# Reshaping a minibinder against a bacterial nucleotidyltransferase

The target was a bacterial nucleotidyltransferase: MTTEPLLAASRDKLLAALELLFASVDDYPGFDPTLPYTPKEREPFDALSDRYLRAFESSLKFFKTWERVREAAPSETFRDLLLRMAKIGLITDLETWLNMRDIRNRIAHEYLPTELAHIYAGVVEMAAVELRRLAVKTSQIR

The starting design was a 64-residue minibinder: SPEDARLMALVKELDPEDLRDLISYLIRELKKAGGITADEKRVLRQMMALLGEADQARYEAQIQ

Predicted structure:
Amino acid sequence: MTTEPLLAASRDKLLAALELLFASVDDYPGFDPTLPYTPKEREPFDALSDRYLRAFESSLKFFKTWERVREAAPSETFRDLLLRMAKIGLITDLETWLNMRDIRNRIAHEYLPTELAHIYAGVVEMAAVELRRLAVKTSQIR
Amino acid sequence: SPEDARLMALVKELDPEDLRDLISYLIRELKKAGGITADEKRVLRQMMALLGEADQARYEAQIQ
């Protein structure tokens, strides 16, 4: 039994996480930082946040698994991992994913409404565009 | 086999969640391909042995 099933399983987990994220992105109602949202009204934003965190983590696991299965040696740094993924055409570029990591780090700790509005806009307008491209690329892996 | 040994070396580094995902993927795909051979069951049981008894029992029922 080869190591390729390891990569295929990681791909399927990533695609499942992306499907959930895109559902939240498509249903995103817009966040108004001046509104007093009820707990029920916060649920779409909480789902967007959680699904983004999971999709970002699953993407990194997939990239690391790609290296373990298809490369002679792993990358030593986050930067080198992403430069390799850009070189093989899985991601647009390093800068996009550094911005996505910043969003992942901020979304875990942010509670101020004006900052959350910027973070949610970053997910929907920038990160989701990149992740849809990744979904296409990973669905075409043989 | 050498391929099985390389796979198991990577598998031993997986956390339990990723190992369960791999086992579930393999069972699904091997069943789709027409069934799970005796050699494939042996490799799957080596993977399952890295998990707790509840997980082992659950997966064993799926590959009988």
């Amino acid at each position: 039994m080869t190591t390729e099933p390891l990569l295929a399983a990681s791909r399927d987990k990533l695609l499942a996480a992306l499907e959930l994220l895109f559902a939240s992105v498509d249903d995103y109602p817009g966040f108004d930082p001046t509104l007093p949202y009820t707990p029920k009204e916060r649920e779409p934003f909480d789902a967007l946040s959680d699904r983004y965190l999971r999709a970002f983590e699953s993407s990194l696991k997939f990239f690391k698994t790609w290296e373990r299965v298809r490369e002679a040696a792993p990358s030593e740094t986050f930067r080198d991992l992403l430069l390799r993924m850009a070189k093989i055409g899985l991601i647009t570029d390093l800068e996009t994913w550094l911005n996505m990591r910043d969003i992942r780090n901020r979304i875990a700790h942010e509670y101020l409404p004006t900052e959350l509005a910027h973070i949610y806009a970053g997910v929907v307008e920038m990160a989701a565009v990149e992740l849809r491209r990744l979904a296409v690329k990973t669905s075409q892996i043989r | 086999s050498p391929e099985d040994a390389r796979l198991m070396a990577l598998v031993k580094e997986l956390d339990p969640e990723d190992l369960r995902d791999l086992i579930s993927y393999l069972i699904r795909e091997l069943k789709k391909a027409g069934g799970i051979t005796a050699d494939e069951k042996r490799v799957l049981r080596q993977m399952m042995a890295l998990l707790g008894e509840a997980d082992q029992a659950r997966y064993e029922a799926q590959i009988q």

The site comprised the target's N-terminal Met1 and Thr2, the helical stretch from Thr3 to Lys13, and Lys61, Arg68 and Val69 farther along its chain. Target Met1, Pro5, Leu6, Ala8 and Ala9 offered nonpolar surface, while Asp12, Lys13, Lys61 and Arg68 supplied charges. The binder met this site with three helices.

All structures and effects on binding described here came from computed models of the complex, not from measurements. Each round made swaps in the template, meaning the best binder design so far.

## Around the target's N-terminus

Round 1 combined Leu30→Ala in helix 2 with Asp39→His in helix 3, and predicted binding was essentially unchanged. Leu30 had only grazed target Met1, and alanine lost that touch, while histidine gained an equally faint one. Binder Leu7 also picked up target Leu6, but the starting design remained the template.

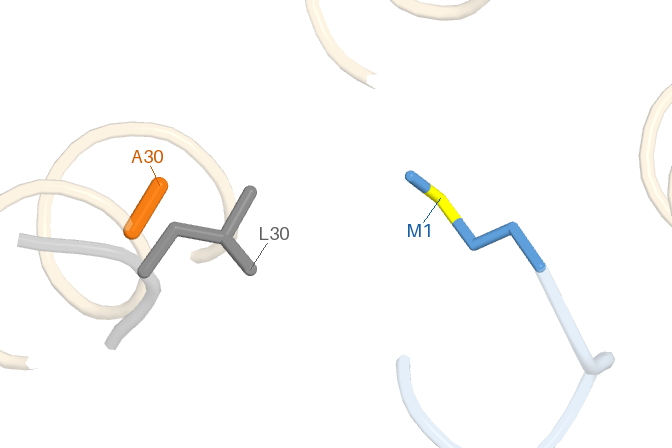
Leu30→Ala beside target Met1, with the old side chain in gray, the new one in orange and the target in blue. Each close-up shows one of several predicted models, with close polar atoms joined by dashes; the discussion ignores those that don't recur across predictions.

Round 2 tried Arg6→Gln in helix 1 with Leu30→Tyr, giving a poorer predicted binder. Arg6 had rested against target Thr3 and hydrogen-bonded to it, whereas the shorter glutamine made no lasting contact. Tyr30 merely skimmed target Met1, and binder Glu40 lost its contact there. Losing the arginine's reach was a plausible cause, though it was not tested alone.

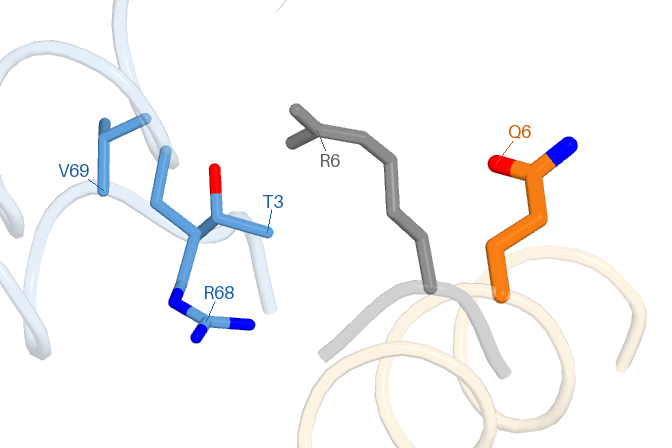
Arg6→Gln with target Thr3, Arg68 and Val69.

## The nonpolar patch around target Pro5 and Leu6

In round 3, Leu22→Phe in helix 2 came with Asp39→His, and the modelled interface improved. Leu22 had covered target Pro5 and Leu6, and the phenyl ring kept both while extending to Ala9. Binder Leu7 gained target Leu6, although binder Leu14 and Leu26 eased away from target Leu6 and Pro5, respectively. Since His39 had no consistent partner on the target, broader nonpolar coverage by Phe22 seemed the likelier explanation, without being proven. Both swaps entered the template.

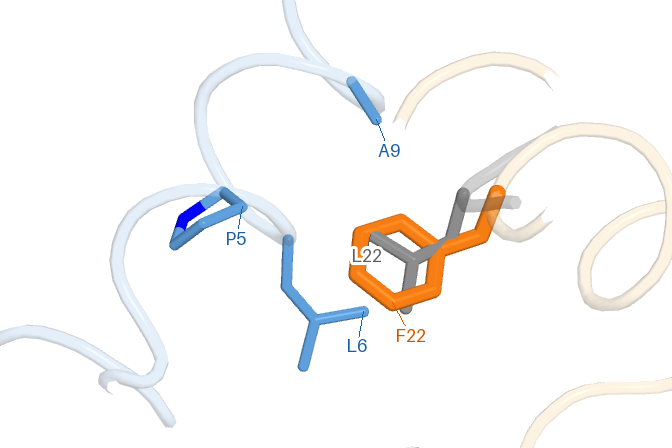
Leu22→Phe with target Pro5, Leu6 and Ala9.

Round 4 introduced Leu10→Asn in helix 1 and Phe22→Gln, with a strongly negative predicted effect. In the template, Leu10 lay against target Thr3, Leu6 and Arg68, sharing Leu6 with binder Phe22. The variant could not be placed reliably on the target, so its contacts were unknown. Amides are costly to bury without hydrogen-bond partners, which probably made them a poor match for this patch.

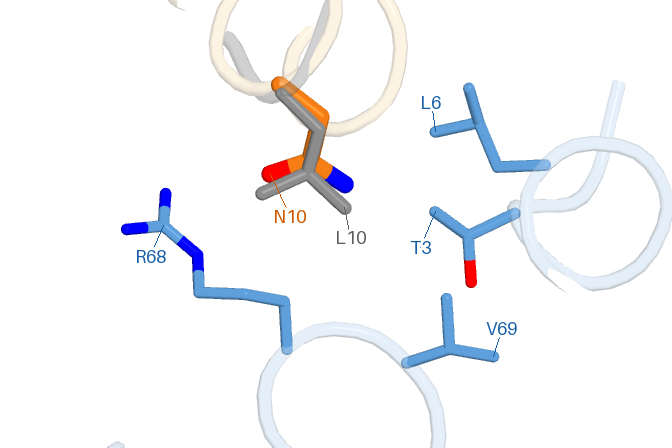
Leu10→Asn, overlaid on the template's pose, with target Thr3, Leu6, Arg68 and Val69.

The swaps of round 5, Glu3→Leu and Leu10→Trp, were predicted to impair binding severely. Glu3, early in helix 1, had only brushed target Met1 and Thr2, while Leu10 sat among target Thr3, Leu6 and Arg68. No dependable binding arrangement emerged. Tryptophan is largely nonpolar, but its double ring may have been too bulky for the space leucine filled.

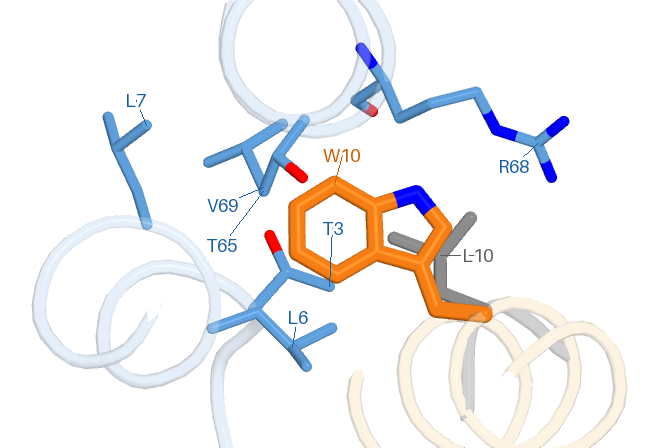
Leu10→Trp, overlaid on the template's pose, with target residues including Thr3, Leu6, Thr65 and Arg68.

With Leu7→Ala and Tyr25→Phe in round 6, the modelled interface deteriorated sharply. Binder Leu7 in helix 1 had spanned target Met1, Thr3 and Leu6, and Tyr25 in helix 2 had lain across target Pro5, Ala8 and Ala9. One swap removed most of a nonpolar side chain and the other a hydroxyl. The variant's position was uncertain, and either loss could have mattered.

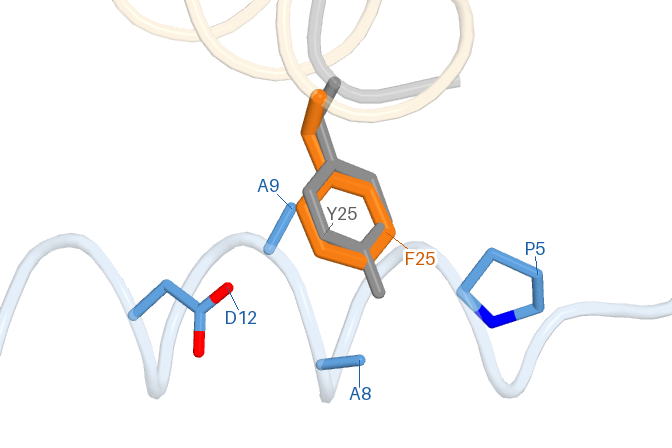
Tyr25→Phe with target Pro5, Ala8, Ala9 and Asp12.

Round 7 paired Phe22→Met with Tyr25→Val and produced a much poorer predicted binder. Both rings had covered target Pro5 and Ala9, and without them the model found no convincing fit. Small target residues leave room for large partners, and flexible methionine with short valine probably filled that room less well.

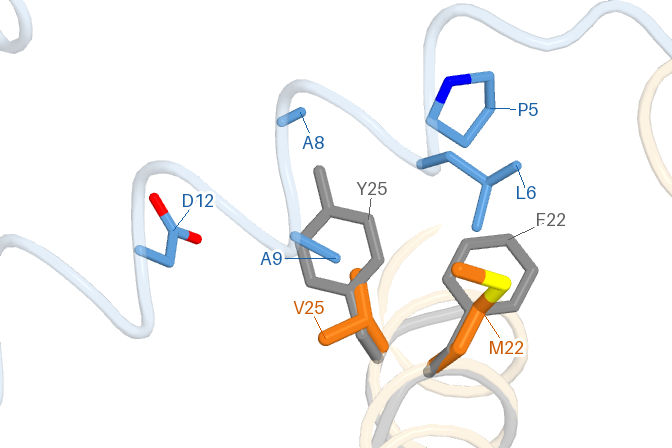
Tyr25→Val and Phe22→Met, overlaid on the template's pose, with target Pro5, Leu6, Ala8, Ala9 and Asp12.

For Asp18→Asn and Phe22→Tyr, both in helix 2, the predicted effect in round 8 was strongly negative. Asp18 had formed salt bridges with target Lys13 and Lys61, which neutral asparagine cannot do. Tyrosine added a hydroxyl to a ring that had faced nonpolar target Pro5, Leu6 and Ala9. Either change might explain why the complex could no longer be modelled with confidence.

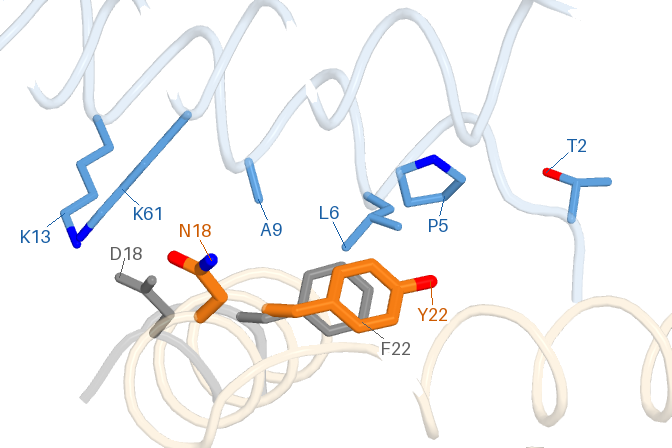
Phe22→Tyr and Asp18→Asn with target residues including Pro5, Leu6, Ala9, Lys13 and Lys61.

Round 9 combined Phe22→Tyr with Val43→His in helix 3, a pair predicted to impair binding greatly. Val43 had made nonpolar contact with target Met1, and histidine is larger and more polar. The variant had no trustworthy placement even with Asp18 intact. That cast more suspicion on the hydroxyl at position 22, although tyrosine was never tried there alone.

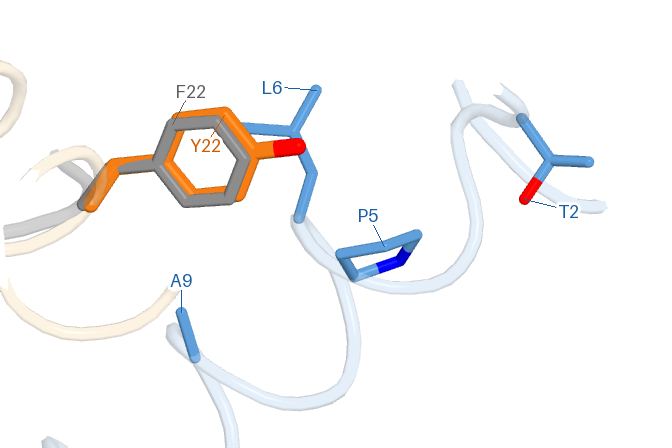
Phe22→Tyr, overlaid on the template's pose, with target Thr2, Pro5, Leu6 and Ala9.

## The binder's first helix and the following loop

Asp4→Met and Leu7→Ile, in round 10, made a far poorer predicted binder. Asp4 had hydrogen-bonded to the backbone of target Met1, a role methionine is ill suited to. Isoleucine branches closer to the backbone than leucine and may have fitted target Met1, Thr3 and Leu6 less well. The new pose was too uncertain to check either idea.

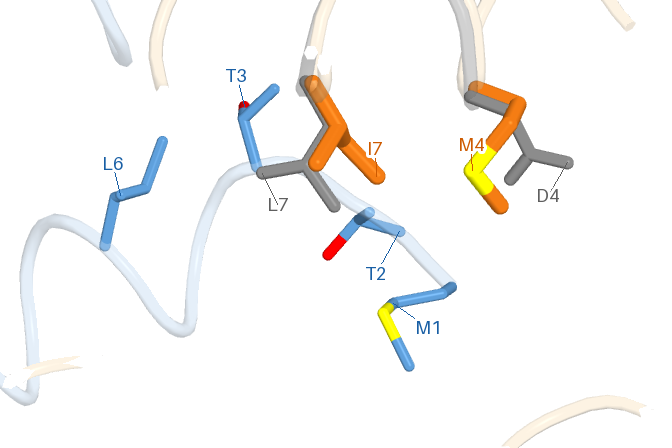
Leu7→Ile and Asp4→Met with target Met1, Thr2, Thr3 and Leu6.

Round 11 brought Asp4→Tyr and Arg6→Thr, and the modelled interface deteriorated markedly. Tyr4 lost the bond to the target's Met1 backbone and found no stable substitute. Thr6 still leaned on target Thr3 but lacked the hydrogen bonds that the template's Arg6 made to Thr3 and to the backbone of target Arg68 and Val69. These polar links had probably helped position helix 1.

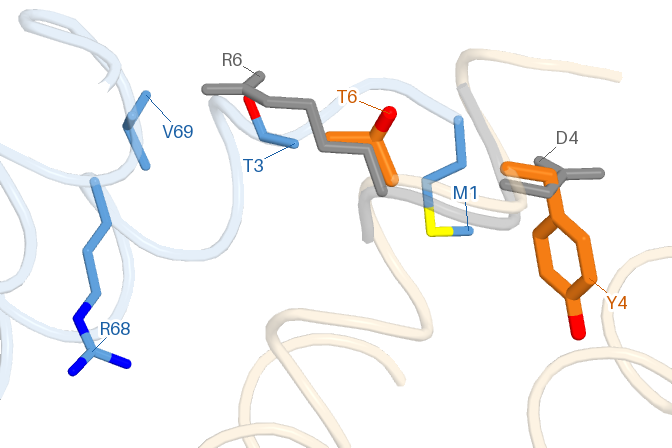
Arg6→Thr and Asp4→Tyr with target Met1, Thr3, Arg68 and Val69.

In round 12, Glu13→Phe at the end of helix 1 and Leu14→Glu in the loop had a large negative predicted effect. Glu13 had lain along target Arg68 in a salt bridge, and Leu14 had lightly touched target Leu6. The variant's docking was unreliable. Removing a paired charge and adding one near nonpolar surface could each have contributed.

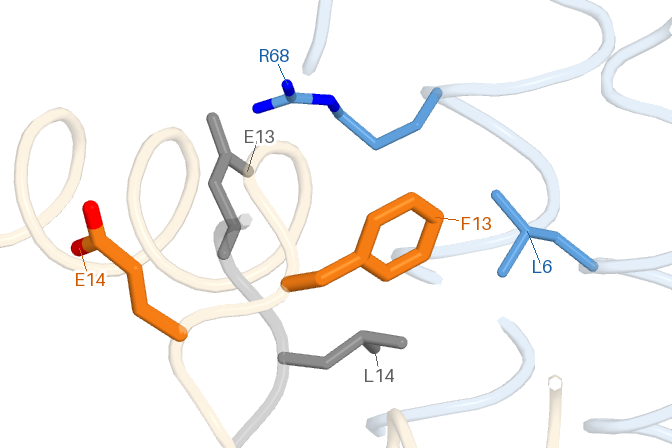
Glu13→Phe and Leu14→Glu, overlaid on the template's pose, with target Leu6 and Arg68.

## The outskirts of helices 2 and 3

Round 13 joined Leu30→Ala with Leu44→Ile, yielding a better predicted binder. Neither position held a persistent contact with the target before or after, and binder Leu7 lost its contact with target Leu6. The contacts therefore did not explain the gain, though a subtle change in how the binder's helices fitted together was conceivable. Both swaps were carried into the template.

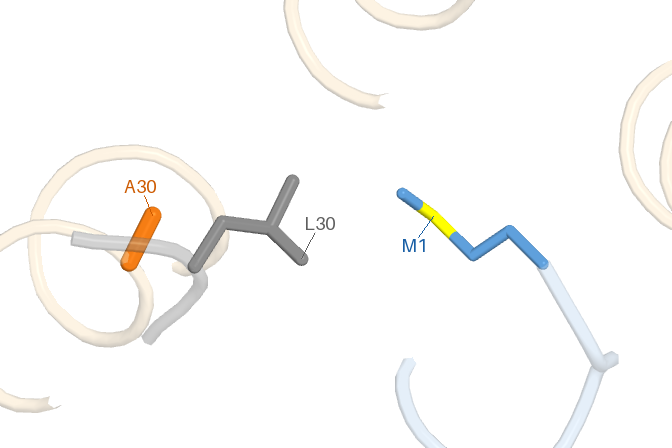
Leu30→Ala with target Met1.

## The face toward target Thr3 and Leu6

Round 14 tested Leu7→Phe with Leu10→Phe, which was predicted to impair binding heavily. Binder Leu7 had been seated against target Met1 and Thr3, and Leu10 against target Thr3, Leu6 and Arg68. The variant settled into no credible arrangement. As with tryptophan in round 5, rigid rings may have crowded a surface that accommodated leucine.

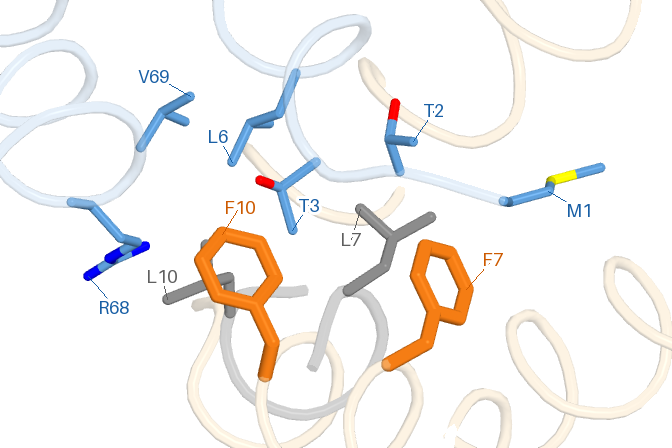
Leu10→Phe and Leu7→Phe with target residues including Met1, Thr3, Leu6 and Arg68.

After Glu3→Ile and Leu14→Trp in round 15, the design was a much poorer predicted binder. Glu3 had made only glancing contact with target Met1 and Thr2, as had Leu14 with target Leu6. Such light contacts did not account for so large a loss, and the variant's placement was too doubtful to offer clues.

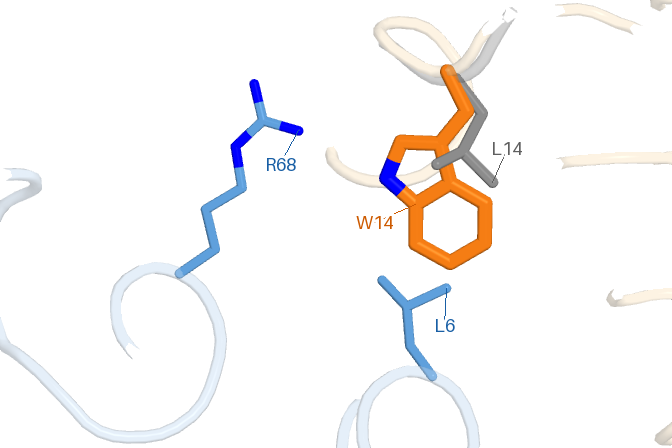
Leu14→Trp, overlaid on the template's pose, with target Leu6 and Arg68.

## From target Met1 to Ala9

Round 16 combined Asp4→Met with Tyr25→Ser, and the predicted effect was strongly negative. Met4 only brushed target Met1, without the backbone hydrogen bond. Ser25 just reached target Ala9, where tyrosine had covered Pro5, Ala8 and Ala9, and binder Glu40 came away from target Met1. The design probably suffered from giving up a polar anchor and a broad contact surface together.

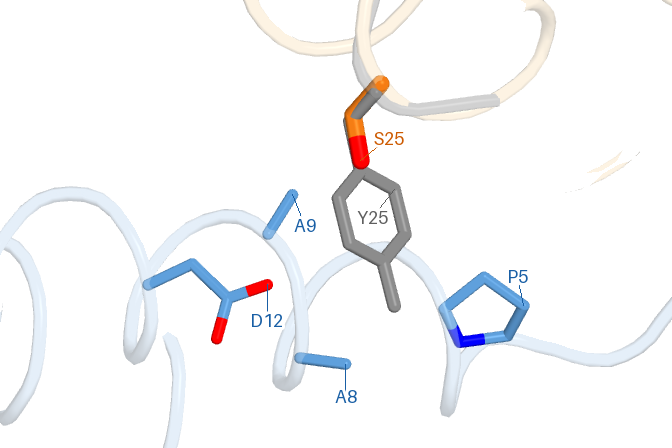
Tyr25→Ser with target Pro5, Ala8, Ala9 and Asp12.

With Leu26→Tyr in helix 2 and Glu40→Phe in helix 3, the modelled interface deteriorated in round 17. Position 26 traded target Met1 for Pro5, while Phe40 kept the contact with target Met1. Binder His39 gained target Met1, and binder Leu7 regained target Leu6. These contacts gave no clear reason for the decline, showing that extra contact need not improve a prediction.

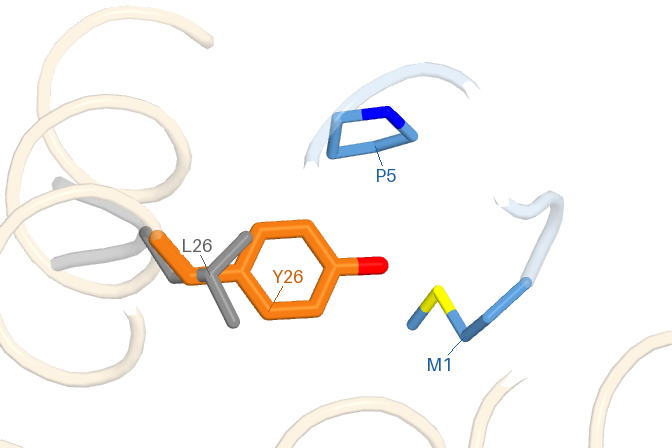
Leu26→Tyr with target Met1 and Pro5.

Round 18 paired Leu7→Ile with Tyr25→Phe and gave a far poorer predicted binder. Binder Leu7 had met target Met1 and Thr3, and Tyr25 target Pro5, Ala8 and Ala9, but the variant could not be positioned with any certainty. Both swaps were chemically conservative, suggesting that leucine's shape, tyrosine's hydroxyl or both mattered.

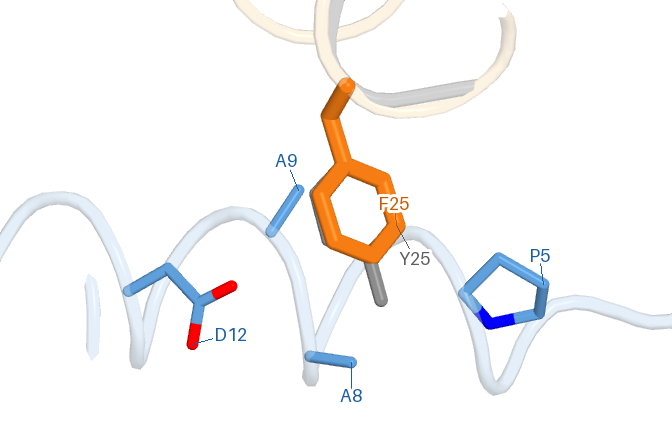
Tyr25→Phe, overlaid on the template's pose, with target Pro5, Ala8, Ala9 and Asp12.

## The whole interface

The best design was the template from round 13, carrying Leu22→Phe, Leu30→Ala, Asp39→His and Leu44→Ile. It was a far better predicted binder than the start, with a confidently modelled interface.

Its sequence was: SPEDARLMALVKELDPEDLRDFISYLIREAKKAGGITAHEKRVIRQMMALLGEADQARYEAQIQ

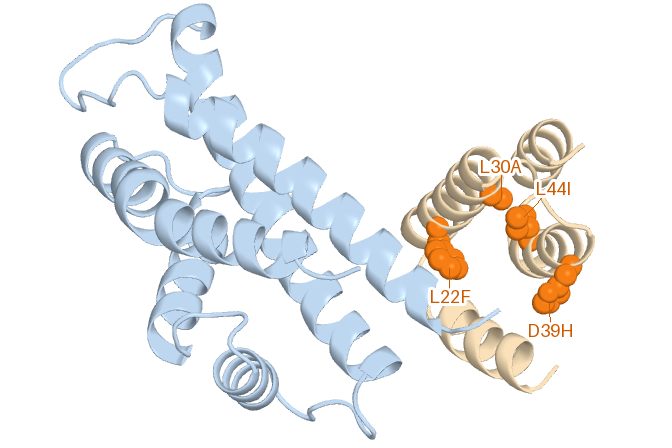
The final complex, with the target in pale blue, the binder in pale orange and the side chains that differ from the start as orange spheres.

The predictions favored a nonpolar center with aromatic rings on binder helix 2: Phe22 over target Pro5, Leu6 and Ala9, and Tyr25 over target Pro5, Ala8 and Ala9. On helix 1 they favored leucines at positions 7 and 10, both against target Thr3. Binder Leu26, Glu40 and Val43 gathered around target Met1.

Around that center, the favored design kept polar partners: Asp4 for the target's Met1 backbone, a long Arg6 beside target Thr3, Glu13 for target Arg68, and Asp18 for target Lys13 and Lys61. Binder Asp21 also paired with target Lys13 but was never varied.

Because swaps came in pairs, lessons about single positions remained inferences. The predictions argued against polar or aromatic replacements at binder position 10, added polarity at 22, smaller side chains at 25, reshaping Leu7, and removing the acids at 4, 13 and 18. They favored extending nonpolar coverage of the target's first helix while keeping the surrounding polar links.